A single tryptophan sits on a loop of the target, the bacterial large ribosomal subunit protein uL23, beside a helix and several strands whose nonpolar side chains are interspersed with lysines. The binder is a helical miniprotein of 87 residues that meets this surface with its second and third helices and the loop between them. All structures and binding effects described here are computed predictions, and nothing has been measured.

Target sequence: MADLSLIIKPWVTEKANALSRMGKYVFMVKPEATKNEVRKALKKLYGVDAVKVDVVNARGRKRRFMRTFTPGRRYKKAIVTLKTGQTLDIIPK

Starting binder sequence: GDDEDDEELEREVRRILRELERMARRLRRAKGDRRRFEREKRRILRFASNQADRLLDRADDDDDDDVLEAVLDIVDFAIRLVDRARQ

Folding the sequences together gives this model.
Amino acid sequence: MADLSLIIKPWVTEKANALSRMGKYVFMVKPEATKNEVRKALKKLYGVDAVKVDVVNARGRKRRFMRTFTPGRRYKKAIVTLKTGQTLDIIPK
Amino acid sequence: GDDEDDEELEREVRRILRELERMARRLRRAKGDRRRFEREKRRILRFASNQADRLLDRADDDDDDDVLEAVLDIVDFAIRLVDRARQ
Repeated sequence: MADLSLIIKPWVTEKANALSRMGKYVFMVKPEATKNEVRKALKKLYGVDAVKVDVVNARGRKRRFMRTFTPGRRYKKAIVTLKTGQTLDIIPK
Repeated sequence: GDDEDDEELEREVRRILRELERMARRLRRAKGDRRRFEREKRRILRFASNQADRLLDRADDDDDDDVLEAVLDIVDFAIRLVDRARQ
């Protein structure tokens, strides 16, 4: 059963655009999300098949005086590689 | 420690970027040959994607944003090399 709430939002930067040209996309996900849960949620949300999911943990923004730290919420990033031929239209134009 | 791991990552990234530059020279020499140009382009993109996968696999369970940033730099560099070679 897919838990869609695990996907917080797409992580979109100029460099993320380069990844999309290789079939790779980055999402902000809840820290408790597993790779399989992410894969299932993306299938339900976007109809895409992730052949690989890698996660990197965000440690927070300690270098920004800690006071500008995003309060009360932590996340991690999931780097998702899609099945050949599939794309996501989540990069702003 | 953490400083030593960062230096190793930076050295590996530099090695990868140098290899991408060598591959870009091969790509530019293929401009007059459409089949060769497309083959060399695919080789560059495949190499960059493979390096990205290796770095992510190595860092997947214990990591911070440094590995993702390295992957972004490698992929962005490869895309820019390919795009410039078409001009």

At the start, binder Leu56 and Leu68 lie against the target's strands, while Ala48, Leu72, Val75 and Ile79 cover its helix, with Leu72 also reaching the tryptophan, Trp11. Around them, acidic binder residues pair with the target's lysines and Arg21. Each candidate is compared with the parent sequence, meaning the best design at that point, and every mutation is in the binder.

## Candidate 1: L56P and D64R

Binder Leu56, in helix 2, rests against target Asp54 and Ile79, while Asp64, in the loop, only grazes target Val56, Asn57 and Arg59. With proline and arginine in their places, the candidate ranks far worse and is dropped.

No reliable bound arrangement is predicted. Proline lacks the backbone NH that a helix needs, and arginine brings positive charge near target Arg59. Either could contribute, and the pair does not separate them.

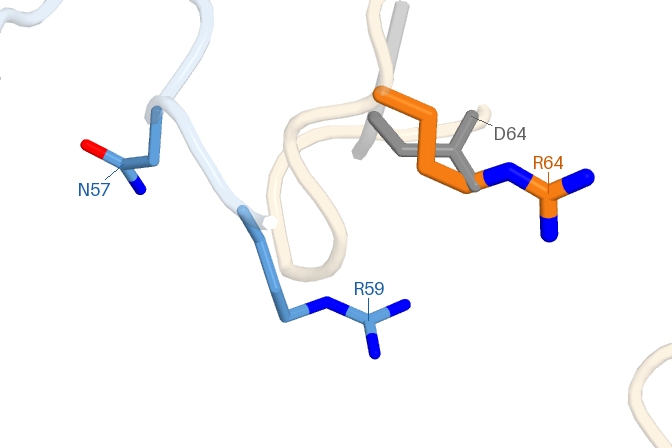
D64R is shown near target Asn57 and Arg59, with the old side chain in gray, the new one in orange and target residues in blue. In every panel, a dashed line is a polar contact in that particular model; only those that persist from model to model count as bonds in the text.

## Candidate 2: D64S

This time binder Asp64 changes alone, putting a small neutral serine where the acid brushes target Val56, Asn57 and Arg59. The ranking is about the same, so the parent sequence stays.

Ser64 settles more closely against target Val56 and Asn57 without any evident benefit. The negative charge at this loop position appears dispensable.

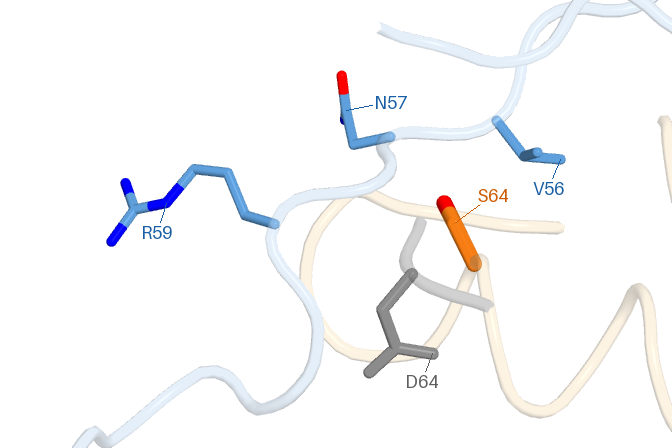
D64S is shown with target Val56, Asn57 and Arg59.

## Candidate 3: A48M

Binder Ala48, in helix 2, sets its methyl group against target Met22. Lengthening it to methionine gives a candidate that ranks worse, and alanine is retained.

Met48 still touches only Met22, although a backbone hydrogen bond appears elsewhere, between binder Asp62 and target Asn57. The contacts do not explain the decline. Possibly a long, flexible side chain is awkward in a space that alanine already fills.

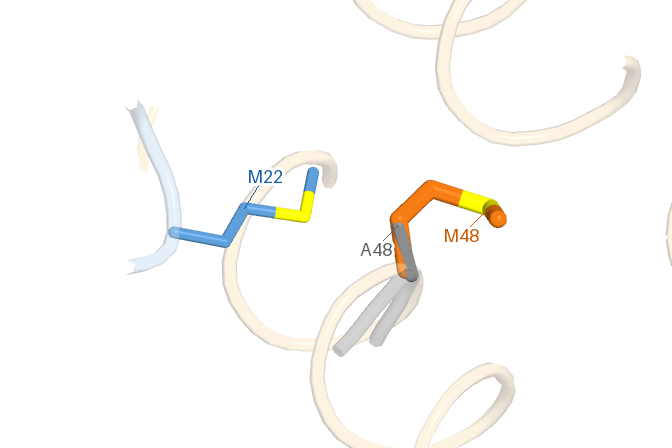
A48M is shown beside target Met22.

## Candidate 4: L56K and D65A

Lysine replaces binder Leu56, which lies on target Asp54 and Ile79, and alanine replaces Asp65, which forms a salt bridge from helix 3 to target Lys77. The pair ranks far worse than the parent sequence, and neither mutation is kept.

The binder can no longer be placed with confidence. Lysine might in principle pair with target Asp54, but it also brings a charge up against nonpolar Ile79, and Ala65 cannot form a salt bridge. How the loss divides between them is unknown.

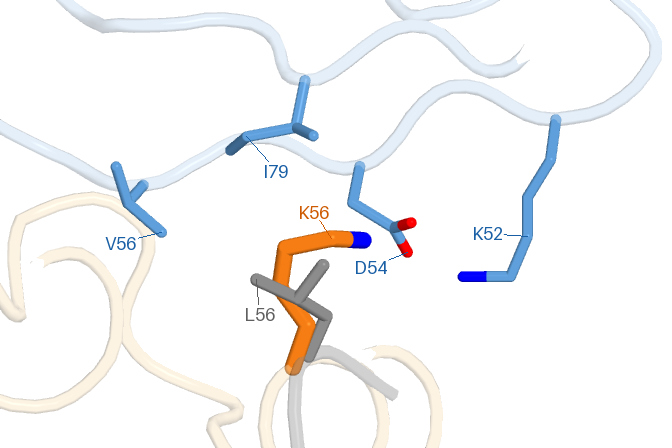
L56K is laid onto the earlier design's pose, with target Lys52, Asp54, Val56 and Ile79.

## Candidate 5: L56R and D73E

Here arginine takes the place of binder Leu56 over target Asp54 and Ile79, while Asp73, the helix 3 partner of target Lys15, lengthens to glutamate. This candidate also ranks far worse and is set aside.

The predicted complex is too uncertain to read contacts from. Because D73E preserves its charge, suspicion falls more naturally on the loss of leucine, though every change at position 56 so far has come with a second mutation.

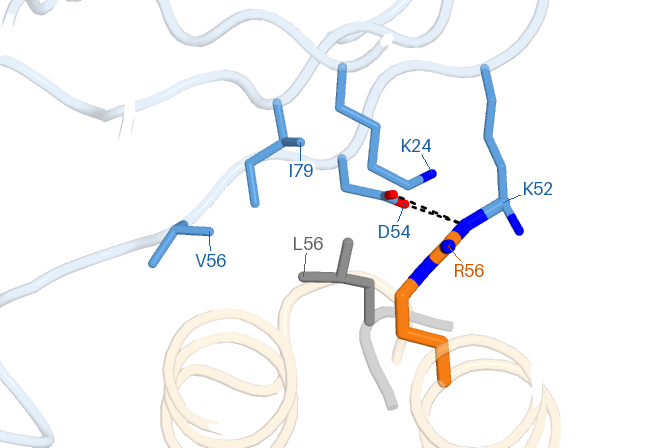
L56R is shown with target Lys24, Lys52, Asp54, Val56 and Ile79.

## Candidate 6: L45A and A48S

Both mutations lie in binder helix 2 opposite target Met22, which Leu45 touches lightly and Ala48 more fully. Together they rank far worse, leaving the parent sequence unchanged.

No dependable pose emerges. Trimming the leucine removes nonpolar surface, while serine adds a hydroxyl and favors a helix less than alanine does. The combination probably leaves Met22 poorly covered and may weaken helix 2 itself.

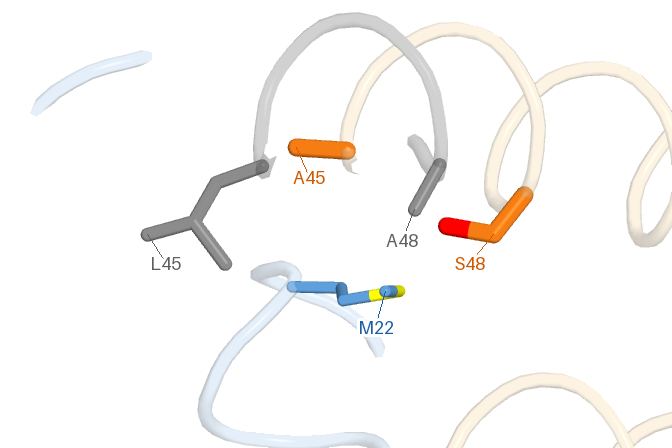
A48S and L45A are shown around target Met22.

## Candidate 7: D53E

Binder Asp53, in helix 2, forms a salt bridge with target Lys24, leans on Lys52 and sits near the like charge of Asp54. Glutamate keeps the charge and adds one methylene group. The result ranks far worse, and aspartate stays.

The prediction gives no trustworthy placement for this variant. Since the charge is unchanged, side chain length is the likely issue: a short acid may fit among these charged target residues where a longer one cannot.

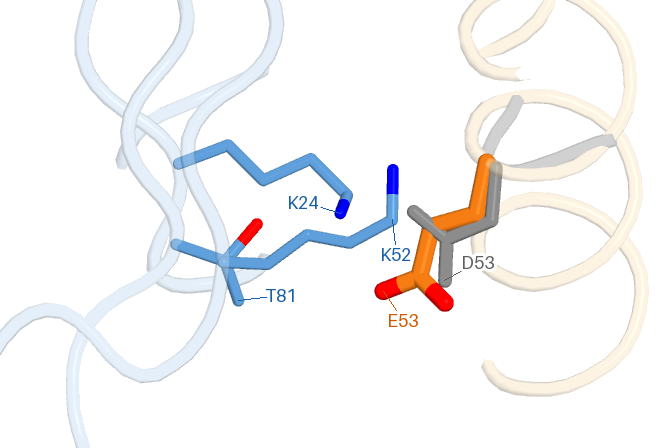
D53E is laid onto the earlier design's pose, with target Lys24, Lys52 and Thr81.

## Candidate 8: I79V

Binder Ile79, in helix 3, lies against Ala18 and Arg21 of the target helix. With valine, one carbon smaller, the candidate ranks better and becomes the parent sequence.

Val79 keeps the same partners, and the gains appear elsewhere. Binder Ser49 now meets target Met22, binder Asp76 meets target Lys15, and binder Asp53 adds a salt bridge to target Lys52. A plausible reading is that the smaller side chain lets both helices sit more snugly on the target.

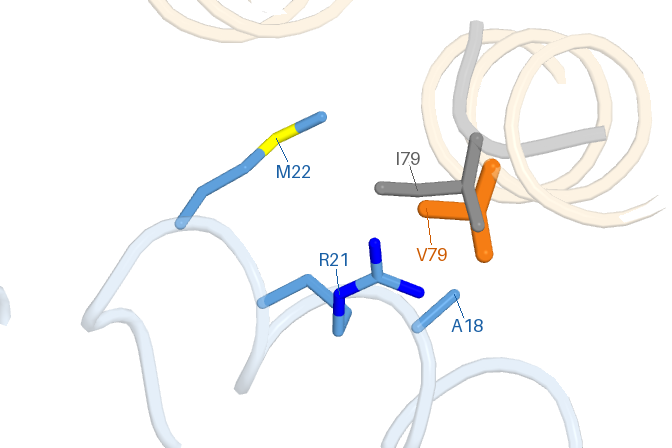
I79V is shown with target Ala18, Arg21 and Met22.

## Candidate 9: D57N

In helix 2, binder Asp57 pairs with target Lys52 but also lies close to the negative charge of target Asp54. Swapping it for neutral asparagine leaves the ranking essentially level, and the mutation is not carried forward.

Asn57 holds Lys52 through a hydrogen bond. Giving up the salt bridge and relieving the repulsion may roughly cancel.

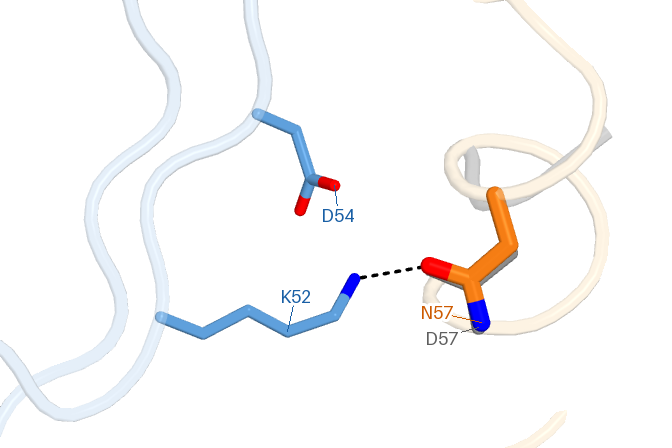
D57N is shown with target Lys52 and Asp54.

## Candidate 10: L68E

Binder Leu68, in helix 3, covers target Val56 and Ile79 in the current parent sequence. Glutamate at this position ranks worse and is not adopted.

Glu68 touches target Val56 and forms a salt bridge with Lys77, but it loses Ile79. The bridge from binder Asp53 to target Lys52 also disappears. Covering the nonpolar face of these strands seems to be worth more than pairing with the neighboring lysine.

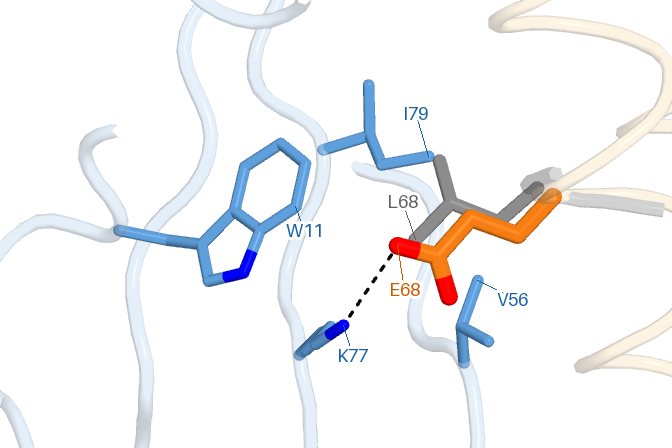
L68E is shown with target Trp11, Val56, Lys77 and Ile79.

## Candidate 11: L45Y and L68F

Two binder leucines become aromatic: Leu45, which now skims target Arg21 and Met22, and Leu68, which sits on target Val56 and Ile79. The candidate ranks better, so both mutations join I79V in the parent sequence.

Tyr45 makes fuller contact with Arg21 and Met22. Phe68 keeps the leucine's partners and extends to target Trp11, Val26 and Lys77. Broader packing probably outweighs the loss of the salt bridge between binder Asp53 and target Lys52, but the gain cannot be assigned to either ring alone.

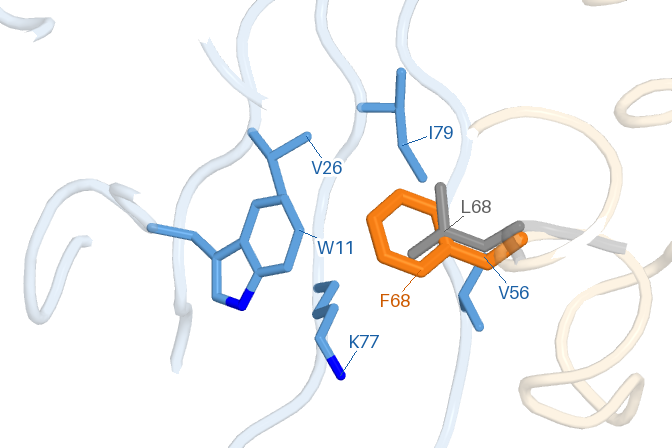
L68F is shown with target Trp11, Val26, Val56, Lys77 and Ile79.

## Candidate 12: V75W

Binder Val75, in helix 3, nestles among target Ala18, Leu19 and Met22. With tryptophan there, the design ranks far worse, and valine remains.

No convincing complex is predicted. Valine already lies close against the target helix, so the much larger indole ring likely has no room and forces the surfaces apart.

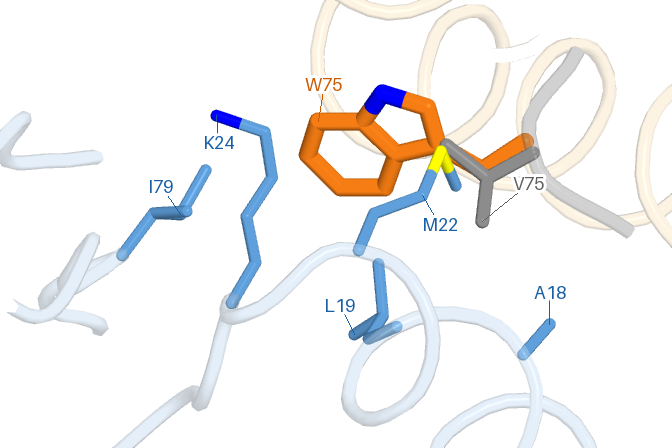
V75W is shown with target Ala18, Leu19, Met22, Lys24 and Ile79.

## Candidate 13: D63V

Binder Asp63, in the loop between helices 2 and 3, makes only glancing contact with target Asn57. Valine ranks better here and enters the parent sequence.

Val63 forms backbone-to-backbone hydrogen bonds with target Val55 and Asn57 and packs against Val55 and Val56. Its neighbor, binder Asp62, also comes to rest on Val55 and Asn57. Meanwhile binder Asp53 regains its bridge to target Lys52 and is no longer close to Asp54. Valine favors an extended backbone, which may help the loop lie along the edge of the target strand.

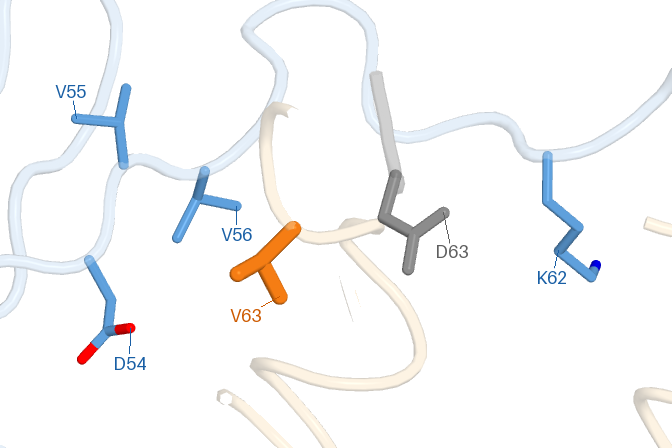
D63V is shown with target Asp54, Val55, Val56 and Lys62.

## Candidate 14: F68K

Lysine replaces binder Phe68, whose ring spans target Trp11, Val26, Val56, Lys77 and Ile79. The candidate ranks far worse, so phenylalanine is kept.

The binder's position on the target becomes uncertain. Lysine presumably covers the nonpolar patch poorly and is repelled by target Lys77. Together with L68E, this suggests that neither sign of charge suits the position.

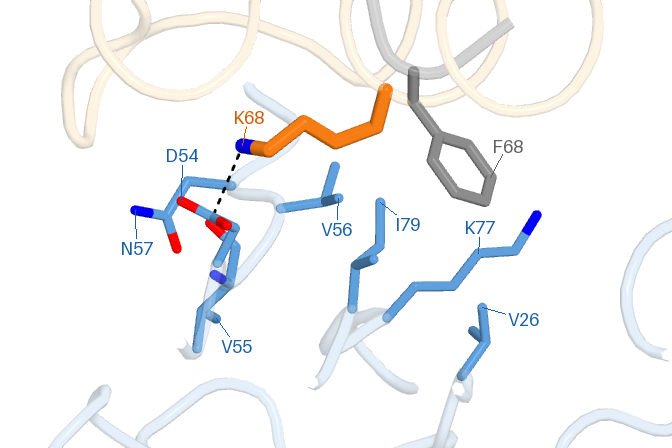
F68K is shown with target residues including Val26, Val56, Lys77 and Ile79.

## Candidate 15: L56D

Binder Leu56, still against target Asp54 and Ile79, now changes on its own, to aspartate. Compared with the parent sequence, it ranks far worse and is discarded.

Asp56 loses contact with Ile79 and places its negative charge next to that of target Asp54. Repulsion probably adds to the cost, but the candidates carrying proline, lysine and arginine here also fare badly. Loss of leucine's nonpolar packing is the explanation that fits them all.

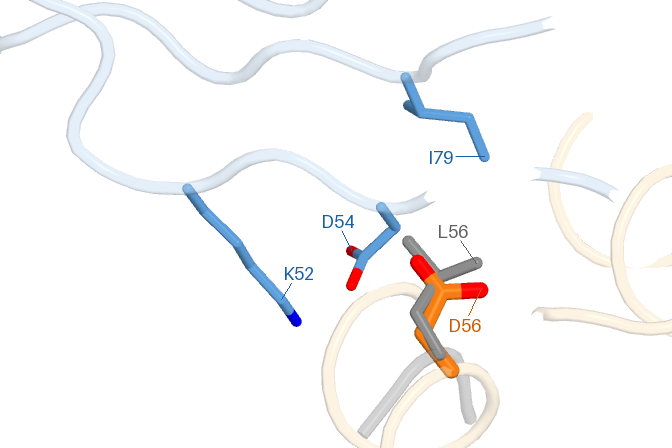
L56D is shown with target Lys52, Asp54 and Ile79.

## Candidate 16: E12L and D65Q

Binder Glu12, in helix 1, has no persistent contact with the target, and Asp65 by now only brushes target Val56. With leucine and glutamine substituted, the design ranks about the same, and neither is taken forward.

Leu12 likewise finds no lasting partner, and Gln65 just grazes target Val56, Asn57 and Arg59. Binder Arg86 also comes near the like charge of target Arg21. Both mutated positions appear too peripheral in this design to matter much.

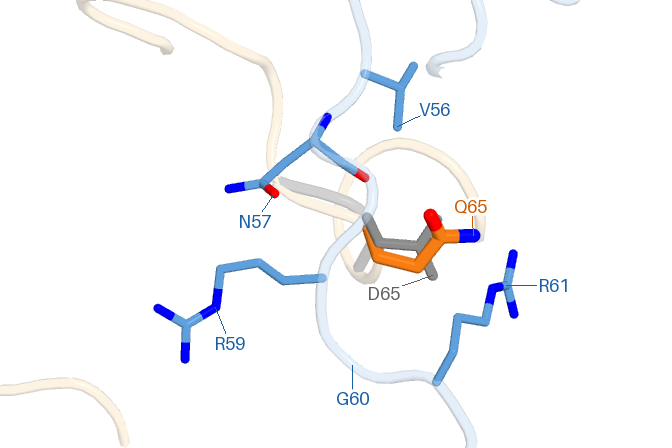
D65Q is shown with target Val56, Asn57, Arg59, Gly60 and Arg61.

## The resulting design

The best design overall is candidate 13, which carries L45Y, D63V, L68F and I79V. It ranks far better than the starting binder, and its interface is predicted with confidence.

Final binder sequence: GDDEDDEELEREVRRILRELERMARRLRRAKGDRRRFEREKRRIYRFASNQADRLLDRADDDVDDDVFEAVLDIVDFAVRLVDRARQ

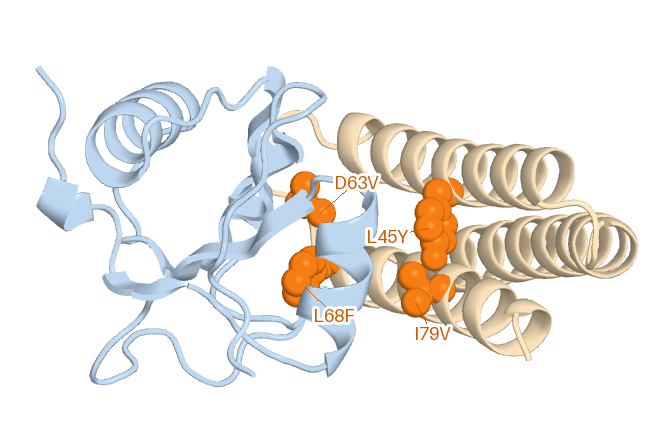
The whole final complex is shown with the target in pale blue, the binder in pale orange and the side chains that differ from the start as orange spheres.

## What this target wants

Over the target's strands, the predictions favor nonpolar binder side chains: leucine at 56 against target Ile79, and phenylalanine at 68 across the patch formed by target Trp11, Val26, Val56 and Ile79. In the binder loop they favor valine at 63, with its backbone hydrogen bonded to target Val55 and Asn57.

Against the target helix, compact residues are preferred, namely alanine at binder position 48 and valine at 75 and 79. Binder Leu72, never varied, links target Trp11 to Lys15 and Leu19. There is room for tyrosine at binder position 45 beside target Arg21 and Met22, although it and Phe68 are only seen to help as a pair.

Around this core, binder Asp53, Asp57, Asp62, Asp73 and Asp83 meet the target's positive charges. Position 53 favors aspartate over the longer glutamate, whereas 57 tolerates a neutral amide, and the peripheral positions 64 and 65 can take neutral polar residues. The predictions argue against charge at binder positions 56 and 68, added bulk at 48 and 75, and thinning the nonpolar cover over target Met22.